The target was a bacterial virulence protein, possibly a single domain of it.

Target sequence: MQNKLHWAIHGKTAAEVIVSRADATKDSMGLTTWKDAPSGKIQKFDVVVAKNYLTENELAQLQRLVSAYLDVAEDMAMRQIPMTMQDWETRLNRFIAATDREILQDAGKVSAEIAEAHALSEFEKYRIVQDRLFESDFDRMLKQLPSEGDAS

Starting minibinder sequence: DEVFRVGGNIRARVRFDEEKDFYRVHLQMEKDPSGFGPRDRFRFVTIFVPRDELLEVISFAVELLLLL

Here is the predicted structure of the unmutated complex.
């Protein structure tokens, strides 16, 4: 289900987004947001979340599409109509199509396990760079402190 | 009613409607604890679910909420 929404917005599944955008040589490893952004460290749990690699525009479109679909589903509850899993799937496909977006027809080309392994492998390389960046900031703060305190 | 945490910052309140033969599910997600009002701090979703698909439908709805 998440894959259909990602595909509709940017033409990749969640796993494909992670594999194509997670890269230890990029700024912030390719993440555009994370839990402690912008000043805090990126953690393992941040790098396995596909939406963290979306551009601001892609994320805004995704969130708008998801919110609108949930509103349509809630309208069914207001009308006293329960929704089966088949109803949720069928209505999601119709909703995506109604916004002139393409519907994912297969499982994609990358498994979630492969994407997670890729992201974690890139994170282990990136962690070295990130640690050096945070150490440099710490050293800079120490130089700005009064380092020659009065000897008493 | 039964209340339980279903994923990170999401809580579900569930009640079975014996007359209608379905579950009433109210999902609450905390999106911004520093917001000025309930619309800024929370996202609410109410859905009705057939008796034999409760876990599947809740999981589906939670997956959608986690994209927000």
């Amino acid at each position: 289900m998440q894959n259909k929404l990602h595909w509709a917005i940017h033409g990749k599944t969640a796993a494909e987004v992670i594999v194509s955008r997670a890269d230890a040589t990029k700024d912030s490893m390719g993440l555009t947001t994370w839990k402690d952004a912008p000043s805090g460290k990126i953690q393992k749990f941040d790098v396995v979340v596909a939406k963290n690699y979306l551009t601001e525009n892609e994320l805004a479109q995704l969130q708008r599409l998801v919110s609108a679909y949930l509103d349509v589903a809630e309208d069914m509850a207001m009308r006293q109509i329960p929704m089966t899993m088949q109803d949720w799937e069928t209505r999601l496909n119709r909703f995506i199509a109604a916004t002139d977006r393409e519907i994912l027809q297969d499982a994609g080309k990358v498994s979630a396990e492969i994407a997670e392994a890729h992201a974690l492998s890139e994170f282990e390389k990136y962690r070295i760079v990130q640690d050096r960046l945070f150490e440099s900031d710490f050293d800079r703060m120490l130089k700005q402190l009064p380092s020659e305190g009065d000897a008493s | 009613d039964e209340v339980f945490r279903v994923g990170g910052n999401i809580r579900a309140r569930v009640r079975f409607d014996e007359e209608k033969d379905f579950y009433r599910v109210h999902l609450q997600m905390e999106k911004d604890p520093s917001g000025f009002g309930p619309r800024d701090r929370f996202r609410f979703v109410t859905i009705f679910v057939p008796r034999d698909e409760l876990l599947e439908v809740i999981s589906f709805a939670v997956e959608l909420l986690l994209l927000l």

Binding was never measured, and all structures and outcomes described here are computed predictions.

The first mutant combined I47->V in the binder's fourth strand with E53->D in its helix. I47 had rested on target W88, while E53 touched target T84 and M85 and hydrogen-bonded to the M85 backbone. The pair was predicted to boost binding, and this mutant became the incumbent, the design on which further substitutions were made. V47 touched target A73 as well as W88, and D53 kept the glutamate's interactions. Binder loop residue P38 reached target A37, and its neighbour R39 reached target T33 and E56. Shorter side chains may have allowed a closer fit, though neither substitution was tested alone.

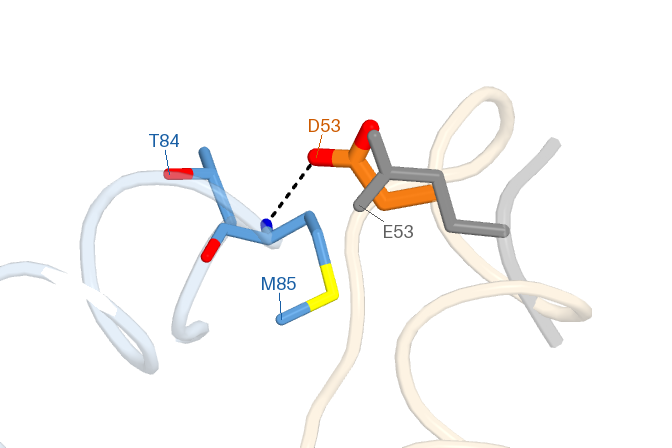
Binder E53->D, with the old side chain in gray, the new in orange, and target T84 and M85 in blue. Here and below, any dashes link polar atoms that lie close in one sampled model; the text counts only contacts that most of the models share.

V45->L and V49->R both altered the fourth strand, where V45 lay against target E74 and V49 grazed target P82 and M83. This mutant greatly underperformed the incumbent in silico. The binder shifted, L45 met target A77 instead, and R49 found no stable partner. Extra bulk or charge may have unseated the strand.

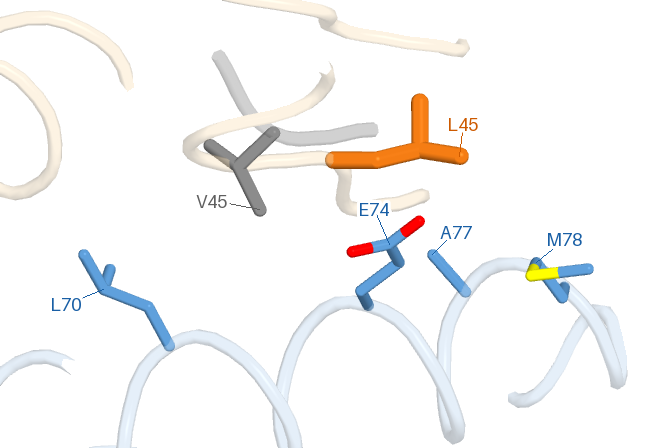
Binder V45->L with target L70, E74, A77 and M78.

P50->N replaced a loop proline touching target P82, M83 and T84, and F60->Y added a hydroxyl to a helix ring lodged among target M1, M85, W88, E89 and L92. Together they were expected to hurt considerably. N50 only brushed target T84, and Y60 lost target E89 and L92. Both substitutions brought polarity to largely nonpolar contacts, which probably loosened the packing.

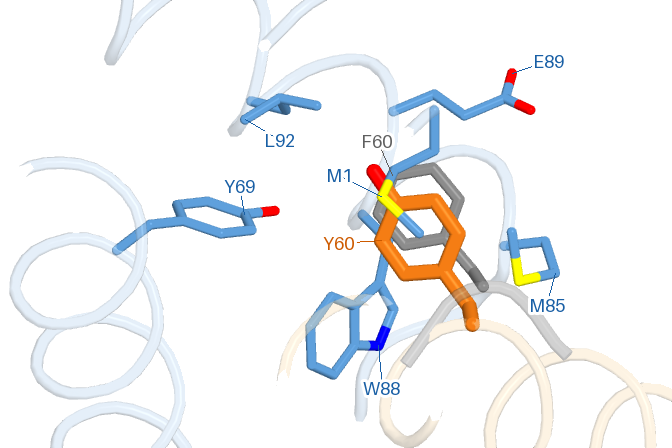
Binder F60->Y with target M1, M85, W88, E89 and L92.

In the binder's helix, L64->M was paired with L67->Y. L64 had nestled among target M1, V66, Y69, L70 and W88, and L67 against target Q2, L5 and V66. Binding was predicted to diminish sharply. Although Y67 formed hydrogen bonds to target Q2 and H6, M64 lost target W88. New polar bonds, which compete with water, apparently could not replace the fit of the leucines.

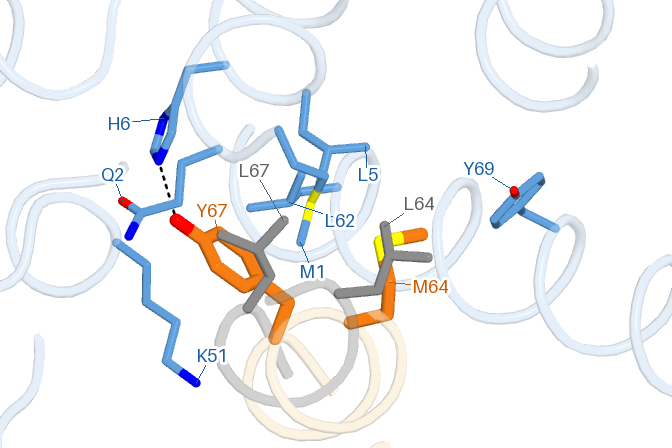
Binder L67->Y and L64->M with target M1, Q2, H6, K51, L62 and Y69.

The next mutant carried K20->L, at a loop position skimming target Q80, and V47->L, at the strand position contacting target A73 and W88. It underperformed in silico. L20 remained peripheral, while L47 kept target W88 but lost A73. Valine, compact and well suited to strands, may have fitted this site better.

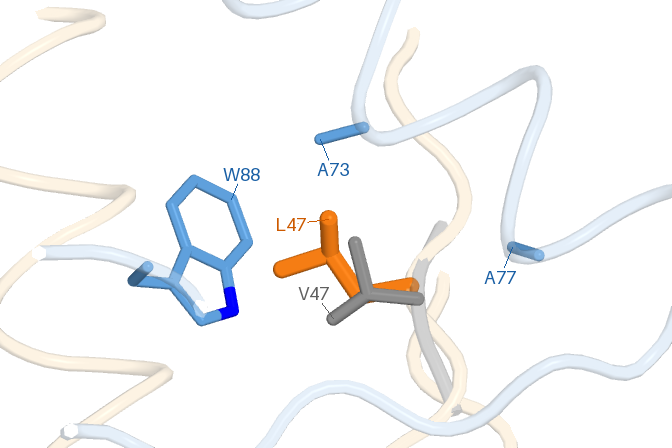
Binder V47->L with target A73, A77 and W88.

E56->L and E63->A removed two acidic helix residues, the first touching target M85 and the second target M1 and Q2. A large drop in binding was predicted. L56 still met target M85, but A63 retained only target Q2. The binder's P38 and R39 contacts also vanished, as in the preceding mutants, so that loss was not specific. Shortening position 63 or removing negative charge may have been costly.

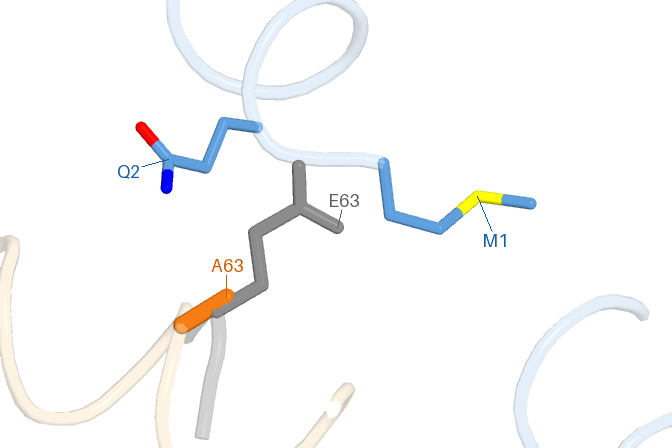
Binder E63->A with target M1 and Q2.

F22->A trimmed a third-strand ring lying on target P82, and F44->Y modified a fourth-strand ring in marginal contact with target E74. The combination was expected to hurt. Both new residues kept the same partners, so the contacts offered no clear explanation, although alanine would cover less of the target's proline.

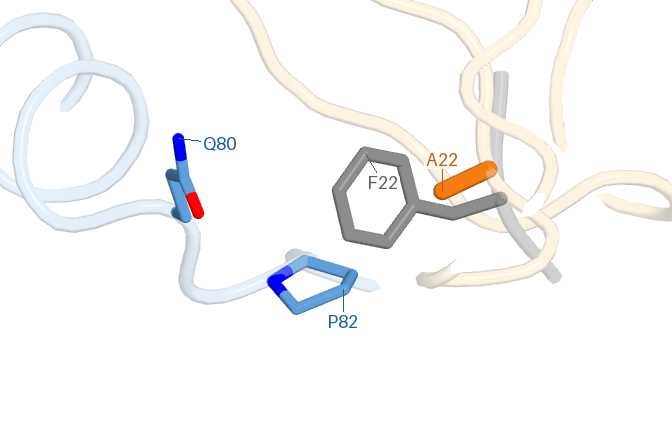
Binder F22->A with target Q80 and P82.

L64->M, at the helix position surrounded by target M1, V66, Y69, L70 and W88, was next combined with D32->L, in a loop position without steady target contact. In silico, the mutant underperformed by a wide margin. L32 remained unengaged, and M64 exchanged target M1 and W88 for L5. Both mutants with this methionine had lost its W88 contact, suggesting that branched leucine filled the target's pocket better.

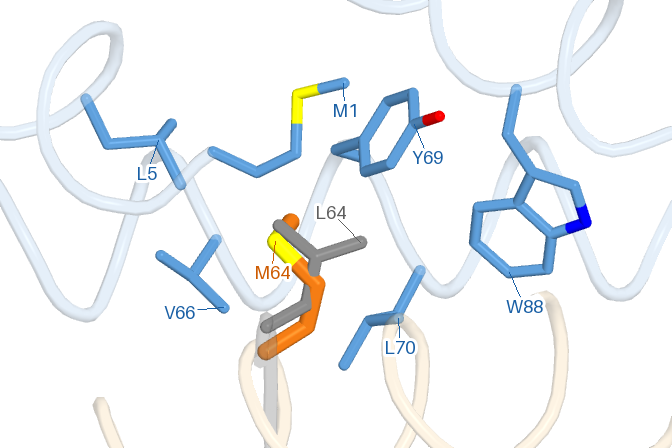
Binder L64->M with target M1, L5, V66, Y69, L70 and W88.

F22->V and F60->W replaced the strand phenylalanine on target P82 and the helix phenylalanine among target M1, M85, W88, E89 and L92. They were predicted to diminish binding substantially. V22 stayed on target P82, while W60 gained target Y69 but lost E89 and L92. The larger ring may have been unable to settle in the same place.

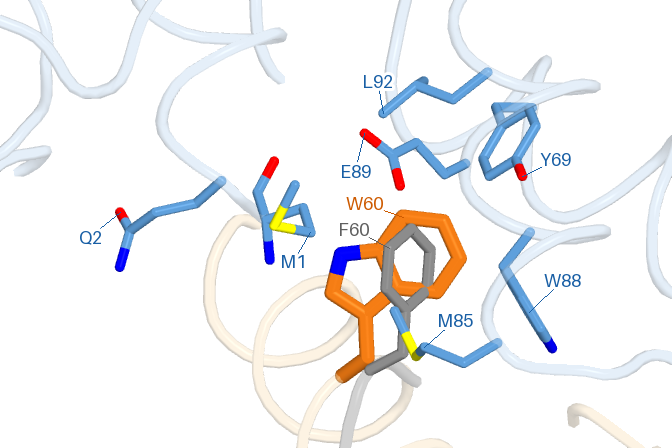
Binder F60->W with target M1, Y69, M85, W88, E89 and L92.

Another mutant joined V49->K, at the strand position grazing target P82 and M83, to F60->L, in the pocket around target M85 and W88. This was expected to hurt badly. The binder moved, K49 made no lasting contact, and L60 fell short of target E89 and L92. Both mutants with a long cation at position 49 had shifted, hinting that it was disruptive, though losing the ring probably mattered too.

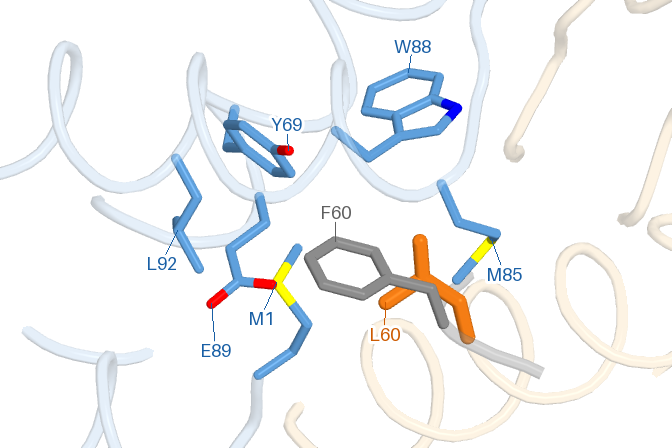
Binder F60->L with target M1, M85, W88, E89 and L92.

P38->I changed the loop residue touching target A37, and L64->Q put an amide in place of the helix leucine contacting target M1, V66, Y69, L70 and W88. Predicted binding fell steeply. I38 had no steady partner, and Q64 retained only target L70. A polar group was probably ill suited to so hydrophobic a pocket.

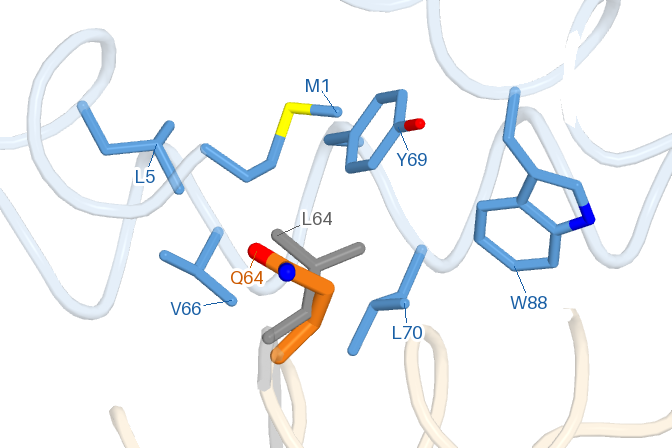
Binder L64->Q with target M1, V66, Y69, L70 and W88.

D53->E restored the original helix residue beside target T84 and M85. It came with L68->V at the binder's C terminus, where leucine touched target Q63 and V66 and its backbone hydrogen-bonded to target K51 and Q63. The mutant markedly underperformed in silico. E53 kept its hydrogen bond but no longer packed against target M85, and V68 lost the bond to target K51 and the packing against Q63. Either loss could have contributed.

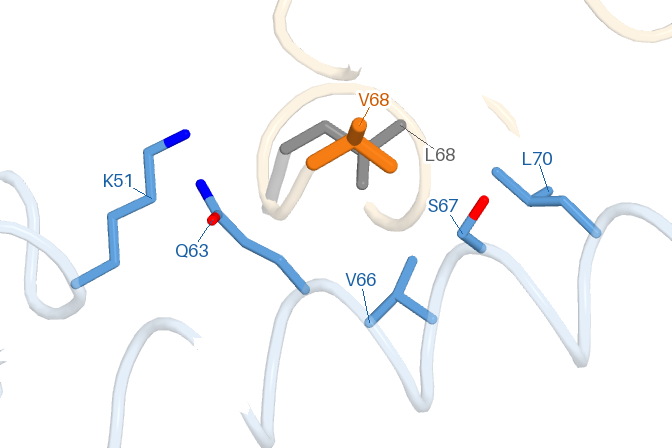
Binder L68->V with target K51, Q63 and V66.

E56->M and E63->W placed hydrophobic residues at the helix positions facing target M85 and target M1 and Q2, respectively. They were expected to hurt severely. Those contacts persisted and W63 added target L5, but binder F60 lost target E89 and binder L64 lost target M1. The tryptophan may have disturbed its neighbours, or the glutamates' charge may have mattered.

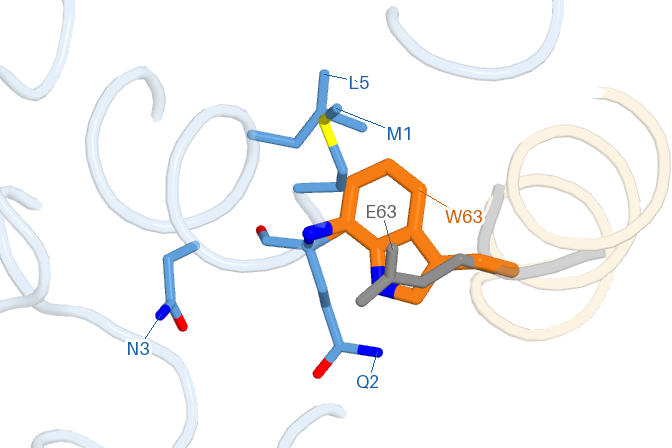
Binder E63->W with target M1, Q2, N3 and L5.

D53->Q and E56->F altered two helix residues touching target M85, with D53 also contacting target T84. The substitutions were predicted to diminish binding. F56 stayed on target M85, whereas Q53 kept the hydrogen bond to that residue but not the packing. As with glutamate at position 53, binder V47 lost target A73, consistent with short aspartate permitting a closer approach.

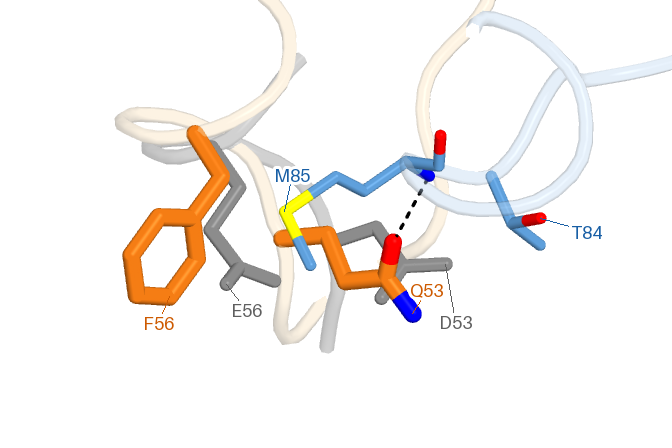
Binder D53->Q and E56->F with target T84 and M85.

F36->M, at a loop position brushing target K35, accompanied E63->T, at the helix position against target M1 and Q2. This mutant underperformed the incumbent in silico. M36 had no stable contact, and T63 scarcely reached target Q2. Threonine may have been too short, and it is also less favourable in helices.

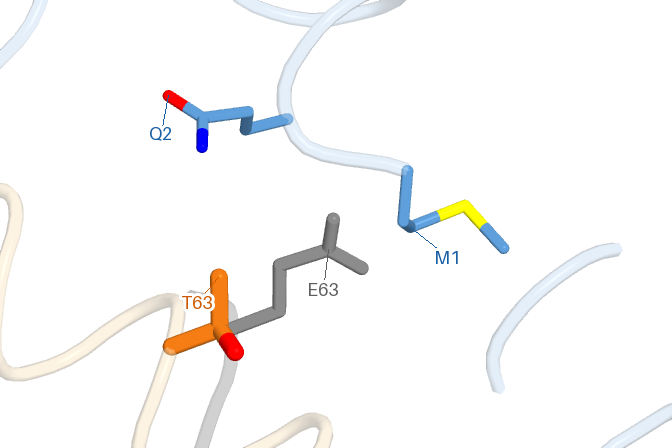
Binder E63->T with target M1 and Q2.

F36->Q changed the same loop residue near target K35, while L64->R introduced a charge at the helix position enclosed by target M1, V66, Y69, L70 and W88. The pair was predicted to diminish binding greatly. The binder could not be placed reliably, so no contacts could be assigned. The cost of burying arginine among hydrophobic residues was a plausible cause.

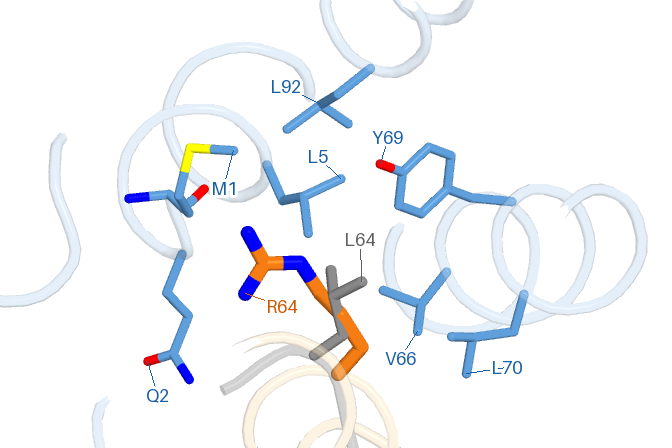
Binder L64->R with target M1, L5, V66, Y69 and L70.

S34->Q lengthened a loop residue lightly touching target K35, and F60->R replaced the helix ring contacting target M1, M85, W88, E89 and L92. These substitutions were expected to hurt a great deal. Q34 found no steady partner, and R60 formed a salt bridge with target E89 but lost W88 and L92. The ion pair apparently did not compensate for lost aromatic packing.

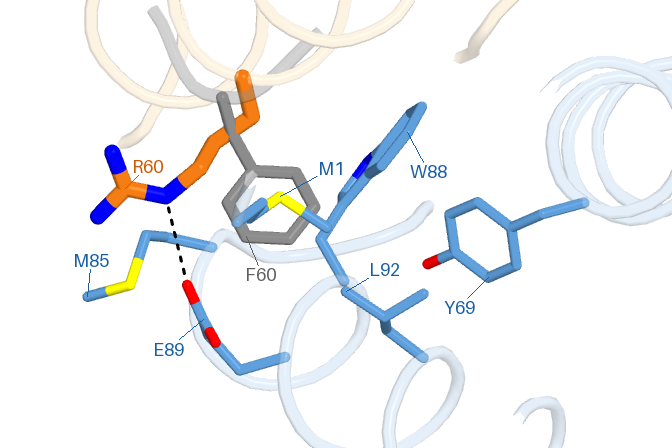
Binder F60->R with target M1, M85, W88, E89 and L92.

F22->W enlarged the third-strand ring on target P82, and A61->V enlarged a helix residue that only just reached target W88. The mutant outperformed the incumbent in silico and replaced it. W22 spanned target Q80 and P82, and V61 sat against target W88, with no contacts lost elsewhere. Both probably filled spare space, although their contributions were not separated.

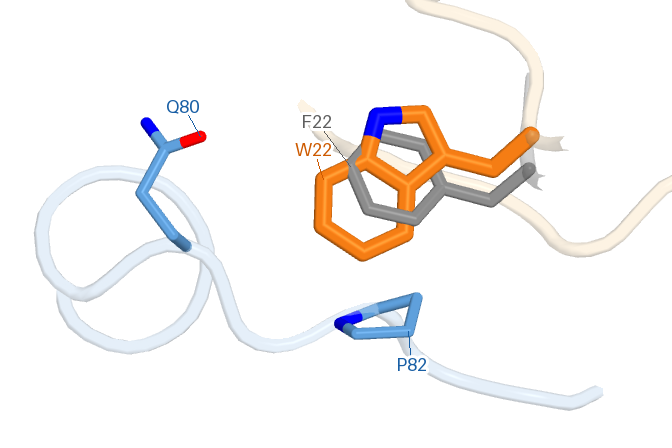
Binder F22->W with target Q80 and P82.

On this new incumbent, E63->Q altered the helix residue touching target M1 and Q2, and L64->W its neighbour among target M1, V66, Y69, L70 and W88. Binding was predicted to diminish strongly. Q63 lost target Q2, while W64 reached target L5 and L92 at the expense of L70 and W88. The indole was probably too bulky to sit where leucine had.

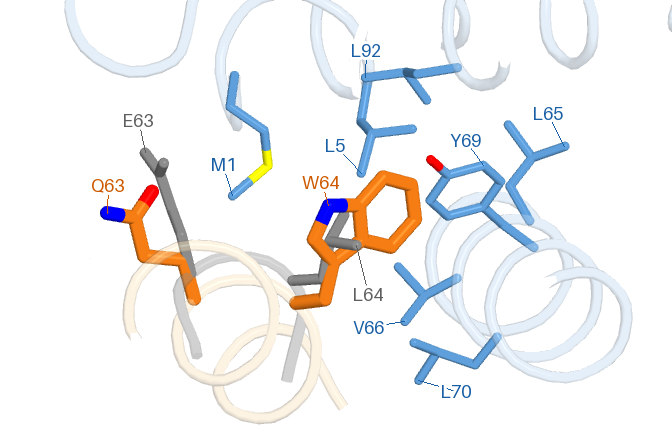
Binder L64->W and E63->Q with target M1, L5, V66, Y69, L70 and L92.

The best design carried F22->W, I47->V, E53->D and A61->V. It far outperformed the starting design in silico, and its interface was predicted with confidence.

Final sequence: DEVFRVGGNIRARVRFDEEKDWYRVHLQMEKDPSGFGPRDRFRFVTVFVPRDDLLEVISFVVELLLLL

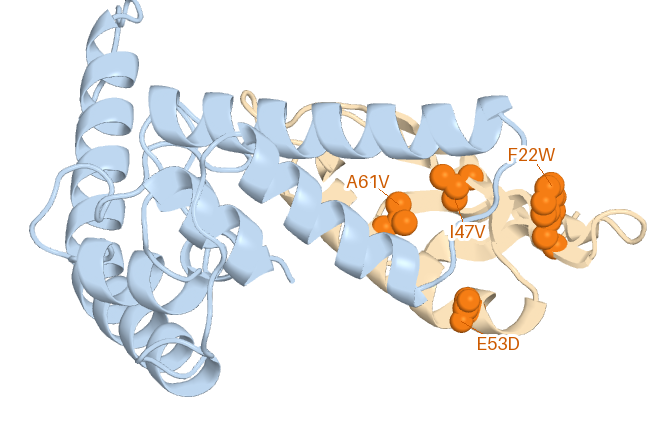
The final complex, with the target in pale blue, the binder in pale orange, and side chains differing from the start as orange spheres.

Overall, the predictions favoured closely sized hydrophobic side chains around target W88. The binder's helix supplied phenylalanine at 60 and leucine at 64, supported by valines at 57 and 61 and at strand position 47. The preferred design also placed aromatic rings at 22 and 48 and proline at 50 against target P82, with a short aspartate at 53 bonding to the target's M85 backbone. Binder leucines 67 and 68 covered target V66. Binder R43 paired with target D71 and E74, and the backbones of binder T46 and F48 bonded to target E74 and M83, although positions 43, 46, 48 and 57 were never varied.

The predictions disfavoured polar, charged or reshaped side chains at binder positions 60 and 64, long cations at 49, and replacement of the glutamates at 56 and 63. Because substitutions came in pairs, these preferences remained inferences, best supported at 60 and 64, where several different replacements all accompanied large predicted losses. New hydrogen bonds or a salt bridge did not rescue predicted binding when packing at those two positions was disturbed.